Side-chain swaps in a nanobody against CheW

The target is CheW, a bacterial adaptor protein that couples chemoreceptors to the kinase CheA. The site was a patch of strands and loops with a short helical stretch, mixing hydrophobic and polar side chains.

Target sequence: MLFLLLNIDNQLYAIASQQVVEVLSLVILKTLPHTPKYVAGVFNYRGSVVPVLDLCQLMHDRPCCEHFSTRIVLINHCGCDRNETSKSEMPHLVGLIAERVVETLQTSETEMVDPNIEVDAAPYLGKIILNAQRMIQCIRPEYLTVTGNQ

Starting nanobody, 124 residues: QVQLQESGGGLEQAGDSLRLSCAASGLTLSDYQMGWFRQAPGKEREFVAYINKHSKIKYYTNSVKGRFTISRDNAKNTVYLQMNSLKPEDTAVYYCARLTIDEQSGGDTQYFYWGQGTQVTVSS

Here is the predicted structure of the unmutated complex.
Amino acid sequence: MLFLLLNIDNQLYAIASQQVVEVLSLVILKTLPHTPKYVAGVFNYRGSVVPVLDLCQLMHDRPCCEHFSTRIVLINHCGCDRNETSKSEMPHLVGLIAERVVETLQTSETEMVDPNIEVDAAPYLGKIILNAQRMIQCIRPEYLTVTGNQ
Amino acid sequence: QVQLQESGGGLEQAGDSLRLSCAASGLTLSDYQMGWFRQAPGKEREFVAYINKHSKIKYYTNSVKGRFTISRDNAKNTVYLQMNSLKPEDTAVYYCARLTIDEQSGGDTQYFYWGQGTQVTVSS
Repeated sequence: MLFLLLNIDNQLYAIASQQVVEVLSLVILKTLPHTPKYVAGVFNYRGSVVPVLDLCQLMHDRPCCEHFSTRIVLINHCGCDRNETSKSEMPHLVGLIAERVVETLQTSETEMVDPNIEVDAAPYLGKIILNAQRMIQCIRPEYLTVTGNQ
Repeated sequence: QVQLQESGGGLEQAGDSLRLSCAASGLTLSDYQMGWFRQAPGKEREFVAYINKHSKIKYYTNSVKGRFTISRDNAKNTVYLQMNSLKPEDTAVYYCARLTIDEQSGGDTQYFYWGQGTQVTVSS
């Protein structure tokens, strides 16, 4: 399986590469009232209004630092392959703020550890990739709660 | 000079409980992801338990789920492994591990820093 490796608050996370549409520089977002703290705002992506979630805020209770390395990772929220998206699936785009996009990572199921019951309170967290060199938390973007859209 | 020191190992009977501690000097453990690993004689080192740096996320290998608990006490700068209902199969050297980001690589690479290990022996 191929993953995009992210740095979020000095911790490594992974998202399946097939869910990633594009990696963008950080842009100015229009904030939305009455949304959770981790909803950073919205922006116009090629004519579509796309919500953006701050992963540092979601997972570590602080906003991501705005470094030159900070990126918006644009993903298909439905978990579909972007090439297999139905004719109407463009509205399912979500941006994720991460403090750095590190690299792509190839891994096998033998290196992955299943979550225990204590992780069920955060369904967007998946398996960990574990070997002698790395311990990386996988994210399941399709389980992220996107709110504030009316 | 950063050192991880495991303690609390010993000889126990099956069904007993034991608490391992991992303490550090020269660093604040709450800044790091922490883990416990073990190595039985003639086997490779295997994962036991993991706790993220905010103590919200914990993972366990299947053979210890429900019996072992990883925890953190930030005031004491210590990570624990509570081991209940010990079995002879739990006999191993237990290692505390700290995951560190290599700052020279700009955060692209992790390293595991291991303690020296503490022996746990469980007789039947």

Numbering runs sequentially along each chain, without an antibody scheme. All structures and binding effects here were computed, and none was measured. Each trial was compared with the baseline, meaning the best design up to that point.

Trial 1. N52E and I57V in CDR2 came together with I101V in CDR3. Asn52 had only grazed the target's Gln11, Ile57 had rested against its Val119 and Leu125, and Ile101 against Asn10 and Leu12. Predicted binding was stronger, and this became the baseline. Glu52 now leaned on Leu125, perhaps using its longer carbon stem, while Val57 kept Leu125 and Val101 kept Asn10. Nearby, the binder's Lys58 gained a backbone hydrogen bond with the target's Asn116. CDR2 may have settled more snugly, but no single swap could be credited.

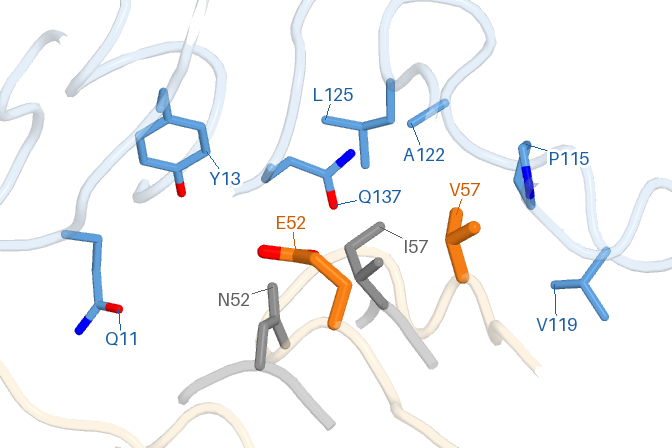
I57V and N52E near target Gln11, Val119 and Leu125, with old side chains gray, new ones orange and target residues blue. Dashes in these pictures mark polar contacts in a single prediction; a bond that most other predictions lack is treated as absent in the text.

Trial 2. T109E changed a CDR3 threonine that had no lasting contact with the target. Computed binding went down, so Thr109 stayed. The glutamate found no partner either, leaving the contacts unable to explain the loss.

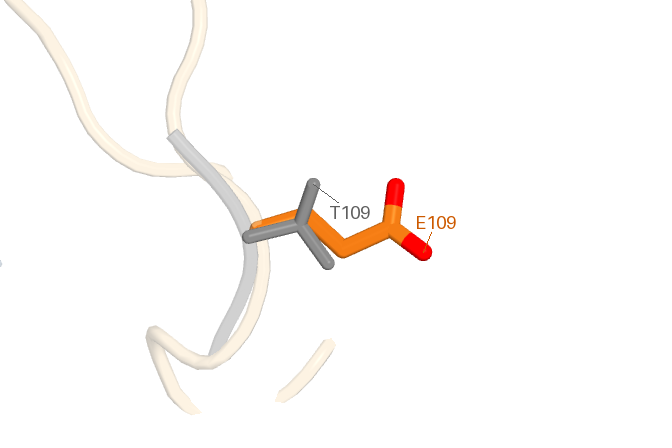
T109E, with no target residue near enough to draw.

Trial 3. Y50Q replaced a CDR2 tyrosine that lay against the target's Ile128 and Met135. The variant ranked far worse, and no reliable binding arrangement emerged. A flexible, polar glutamine probably could not cover these hydrophobic side chains as a flat aromatic ring did.

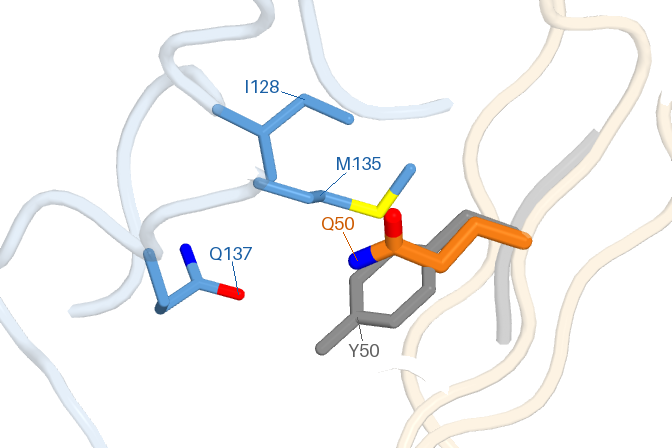
Y50Q laid onto the baseline pose, beside target Ile128, Met135 and Gln137.

Trial 4. H54Y and K58T were both CDR2 swaps. His54 had touched the target's Met59, and Lys58 had bonded backbone to backbone with its Asn116. Computed binding went up, and both were carried forward. Tyr54 covered Met59 and His60, while Thr58 preserved the backbone bond. The larger ring plausibly suited this helical edge, although threonine's preference for extended backbones could also have helped.

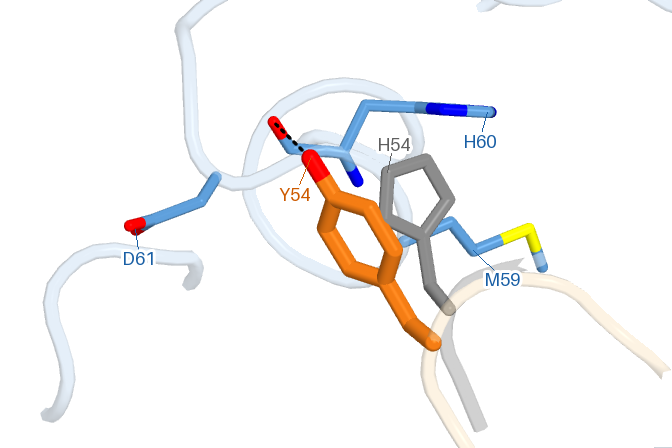
H54Y beside target Met59, His60 and Asp61.

Trial 5. Y54F in CDR2 was combined with G106N and Q110R in CDR3. Tyr54 had covered the target's Met59 and His60, Gly106's backbone had hydrogen-bonded to its Arg100, and Gln110 had bonded to the Met135 backbone. Predicted binding was much weaker, with no trustworthy placement of the nanobody. Losing a hydroxyl, restricting a glycine or putting positive charge near the target's Arg134 could each have contributed.

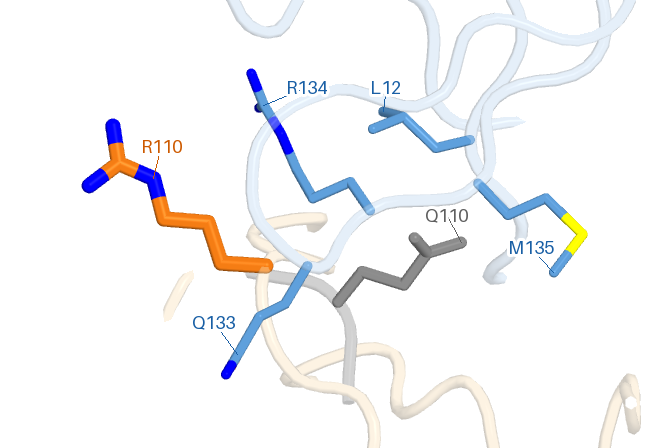
Q110R among target Leu12, Gln133, Arg134 and Met135.

Trial 6. V57Y enlarged the CDR2 valine touching the target's Leu125, while V101S changed the CDR3 valine touching its Asn10 and Gln11. The pair ranked far below the baseline and gave no dependable complex. Tyrosine may have crowded the loop around Leu125, or serine may have offered too little nonpolar surface.

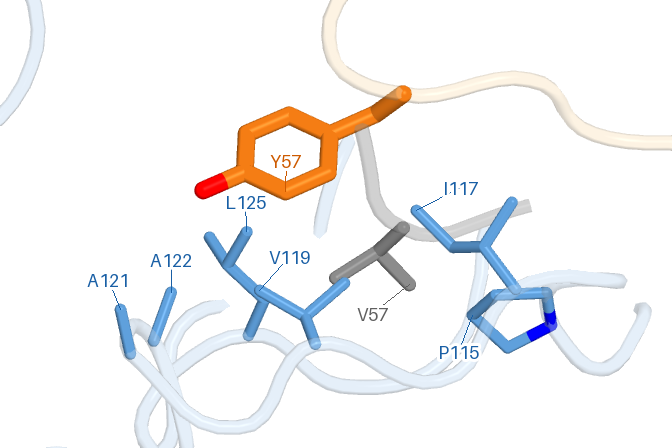
V57Y near target Pro115, Val119, Ala122 and Leu125.

Trial 7. T58I in CDR2 was paired with F112I in CDR3. Thr58 had held the backbone bond to the target's Asn116, and Phe112 had spread across its Gln133, Arg134 and Met135. Computed binding fell sharply. Ile58 kept the bond, but Ile112 merely brushed Gln133, and the binder's Phe47 lost the target's Ile128. New contacts from the binder's Phe37 to Met135 and Lys53 to Asp9 did not compensate. The missing ring was the likelier cause, though it was not tested alone.

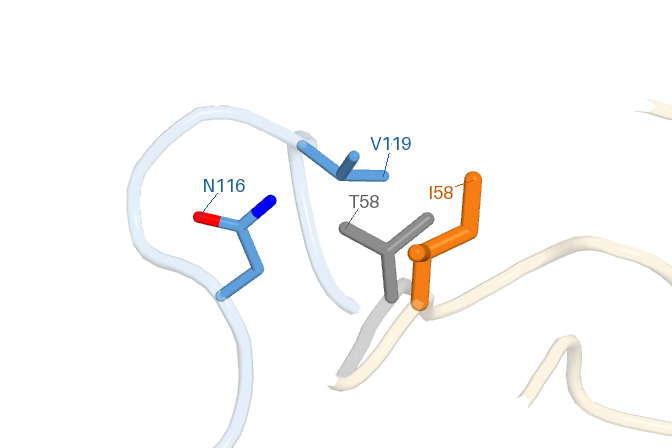
T58I beside target Asn116 and Val119.

Trial 8. T58I appeared again, now with G106E and D108E in CDR3. Thr58 and Gly106 had made backbone hydrogen bonds to the target's Asn116 and Arg100, respectively, and Asp108 had sat against its Val102. The design ranked far worse and could not be placed with confidence. Glutamates near an arginine look attractive, but this turn may have needed glycine's backbone freedom or aspartate's shorter reach. Ile58 also remained a suspect.

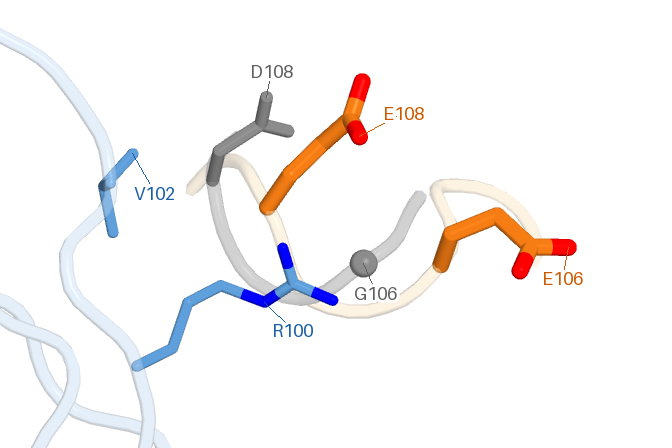
D108E and G106E laid onto the baseline pose, near target Arg100 and Val102.

Trial 9. L29V shortened a CDR1 leucine that made no consistent contact with CheW. Predicted binding weakened greatly. Val29 did not engage the target either, but the nanobody sat differently: its Gln33 lost the target's Gln11, and its Glu103 lost a hydrogen bond to Asn10. Residue 29 often points inward in these domains, so leucine may have been bracing CDR1.

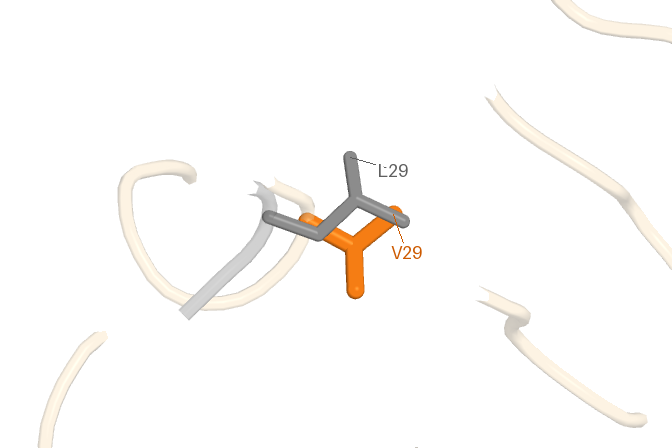
L29V, with no target residue close enough to show.

Trial 10. Y59D in CDR2 came with G106N and F112Y in CDR3. Tyr59 had nestled among the target's Val113, Asp114, Pro115, Lys127 and Ile128, hydrogen-bonding to Gln137 and the Gly126 backbone. Gly106 had bonded to Arg100, and Phe112 had covered Gln133 through Met135. Computed binding dropped steeply, and no credible pose was found. Replacing a well-enclosed ring with a short acid near Asp114 seemed the most damaging change, but the other swaps could have shared the blame.

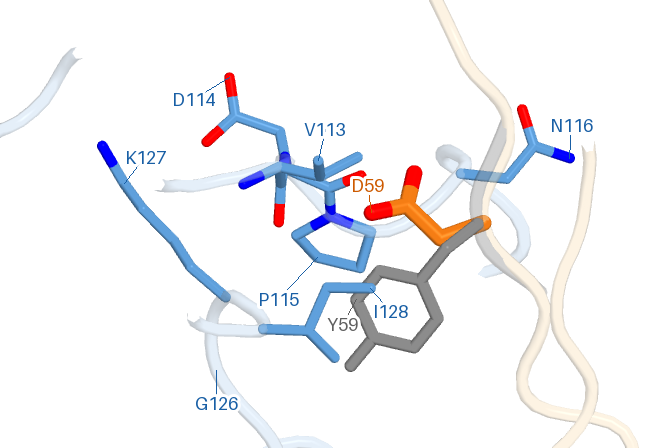
Y59D laid onto the baseline pose, among target Val113, Asp114, Pro115, Gly126 and Ile128.

Trial 11. Q33N, K53Y and T109E altered one residue in each CDR. Gln33 had rested on the target's Gln11, Lys53 had lightly touched its Gln11 and His60, and Thr109 had no regular partner. The combination ranked far worse, leaving the binding arrangement uncertain. T109E had already been unfavorable alone, and a shorter amide or a bulky ring near Gln11 may have added to the cost.

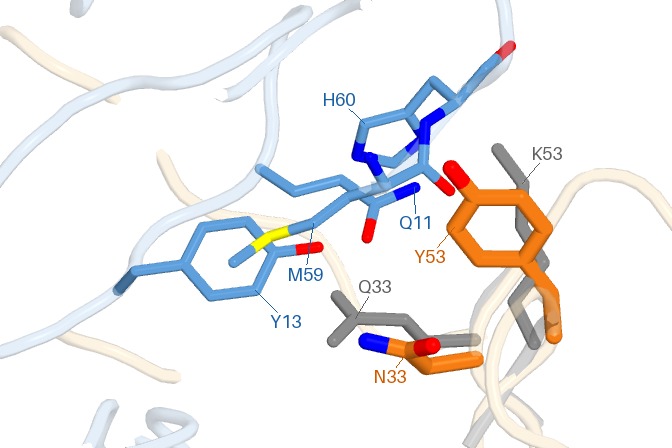
K53Y and Q33N laid onto the baseline pose, near target Gln11, Tyr13, Met59 and His60.

Trial 12. Y59A in CDR2 was joined by G107S in CDR3. Tyr59 had filled the niche between the target's Pro115 and Ile128, and Gly107's backbone had hydrogen-bonded to its Asn7. Predicted binding was far weaker, with no convincing complex. Alanine, like aspartate, could supply neither the ring nor its hydroxyl. Both Tyr59 replacements came with a glycine swap, however, so the tyrosine's importance remained an inference.

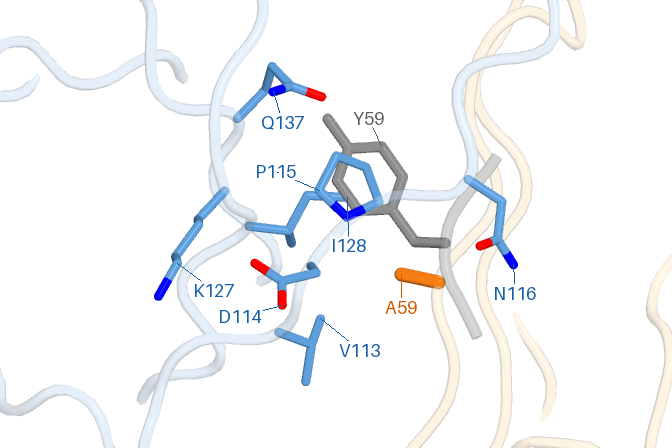
Y59A among target Val113, Pro115, Ile128 and Gln137.

Trial 13. Q33N was tried alone, trimming one methylene from the CDR1 glutamine that lay against the target's Gln11. Computed binding went down a long way. Asn33 did hydrogen-bond to Gln11, and the binder's Phe37 and Val57 picked up the target's Met135 and Val119, but its Glu103 lost the bond to Asn10. Glutamine's reach probably mattered more than the new hydrogen bond, though these contacts explained the size of the drop poorly.

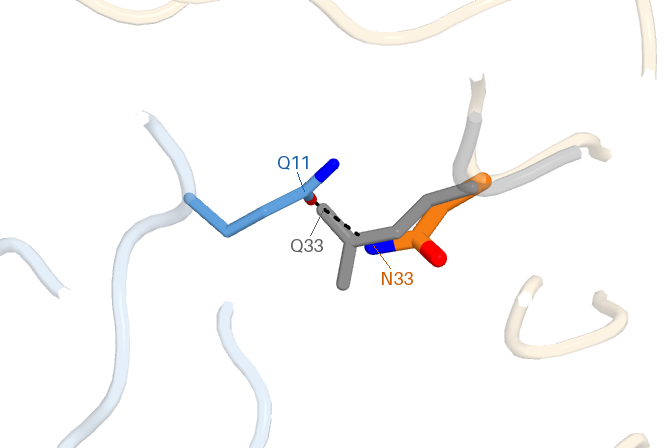
Q33N beside target Gln11.

Trial 14. L99I moved the branch point of a CDR3 side chain resting on the target's Met135. The variant ranked better and became the baseline. Ile99 kept that contact, the binder's Gln33 also reached Met135, and Val101 gained a backbone hydrogen bond with the target's Asn10. Meanwhile, the binder's Phe37 lost Leu130 and its Phe112 lost Met135. Branching closer to the backbone may have steadied the base of CDR3 while preserving hydrophobic cover.

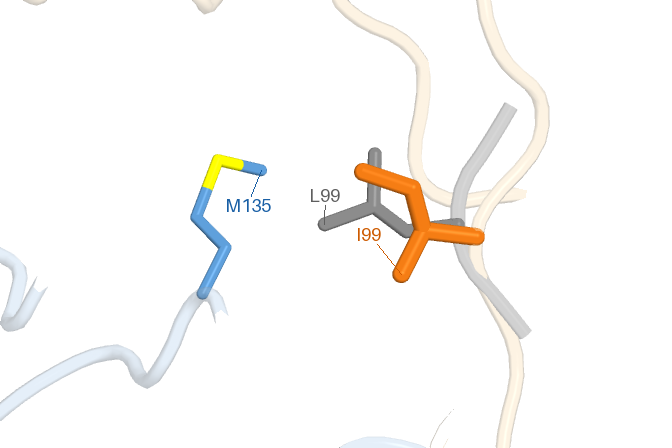
L99I beside target Met135.

Trial 15. Y50P in CDR2 was combined with V101Y in CDR3. Tyr50 had covered the target's Ile128 and Met135, while Val101 had fitted against its Asn10, Gln11 and Leu12, with a backbone bond to Asn10. Predicted binding was much weaker, and the nanobody had no reliable position. Proline removed the aromatic ring and could have distorted the strand, while tyrosine may have been too large for position 101.

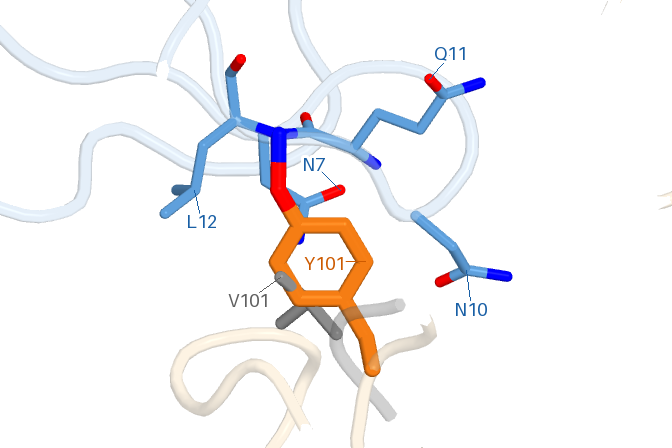
V101Y near target Asn7, Asn10, Gln11 and Leu12.

The best design overall came from trial 14 and carried N52E, H54Y, I57V, K58T, L99I and I101V. It ranked far better than the start, and its interface was predicted with confidence.

Final nanobody: QVQLQESGGGLEQAGDSLRLSCAASGLTLSDYQMGWFRQAPGKEREFVAYIEKYSKVTYYTNSVKGRFTISRDNAKNTVYLQMNSLKPEDTAVYYCARITVDEQSGGDTQYFYWGQGTQVTVSS

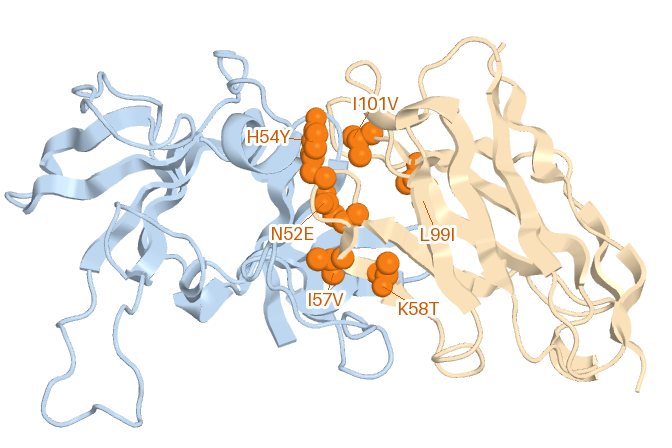
The final complex, with CheW pale blue, the nanobody pale orange and side chains that differ from the start as orange spheres.

The predictions favored hydrophobic cover over the target's Ile128, Leu130 and Met135, supplied by the binder's Phe47, Tyr50 and Ile99. They also favored aromatics around that center: Tyr59 filling the Pro115 niche and making hydrogen bonds, Tyr54 over Met59 and His60, and Phe112 over Gln133 and Arg134. Compact valines suited binder positions 57 and 101, with Glu52 against the target's Leu125.

Along the polar rim, the preferred design used backbone hydrogen bonds from the binder's Thr58, Val101, Gly106 and Gly107 to the target's Asn116, Asn10, Arg100 and Asn7, respectively. The binder's Gln110 also bonded to the Met135 backbone.

The clearest things to avoid, each unfavorable alone in the predictions, were glutamine at binder position 50, shortening Gln33 or Leu29, and glutamate at 109. Replacing Tyr59, Phe112 or either glycine, or putting tyrosine at 57 or 101, also looked risky, although that evidence came only from combined swaps.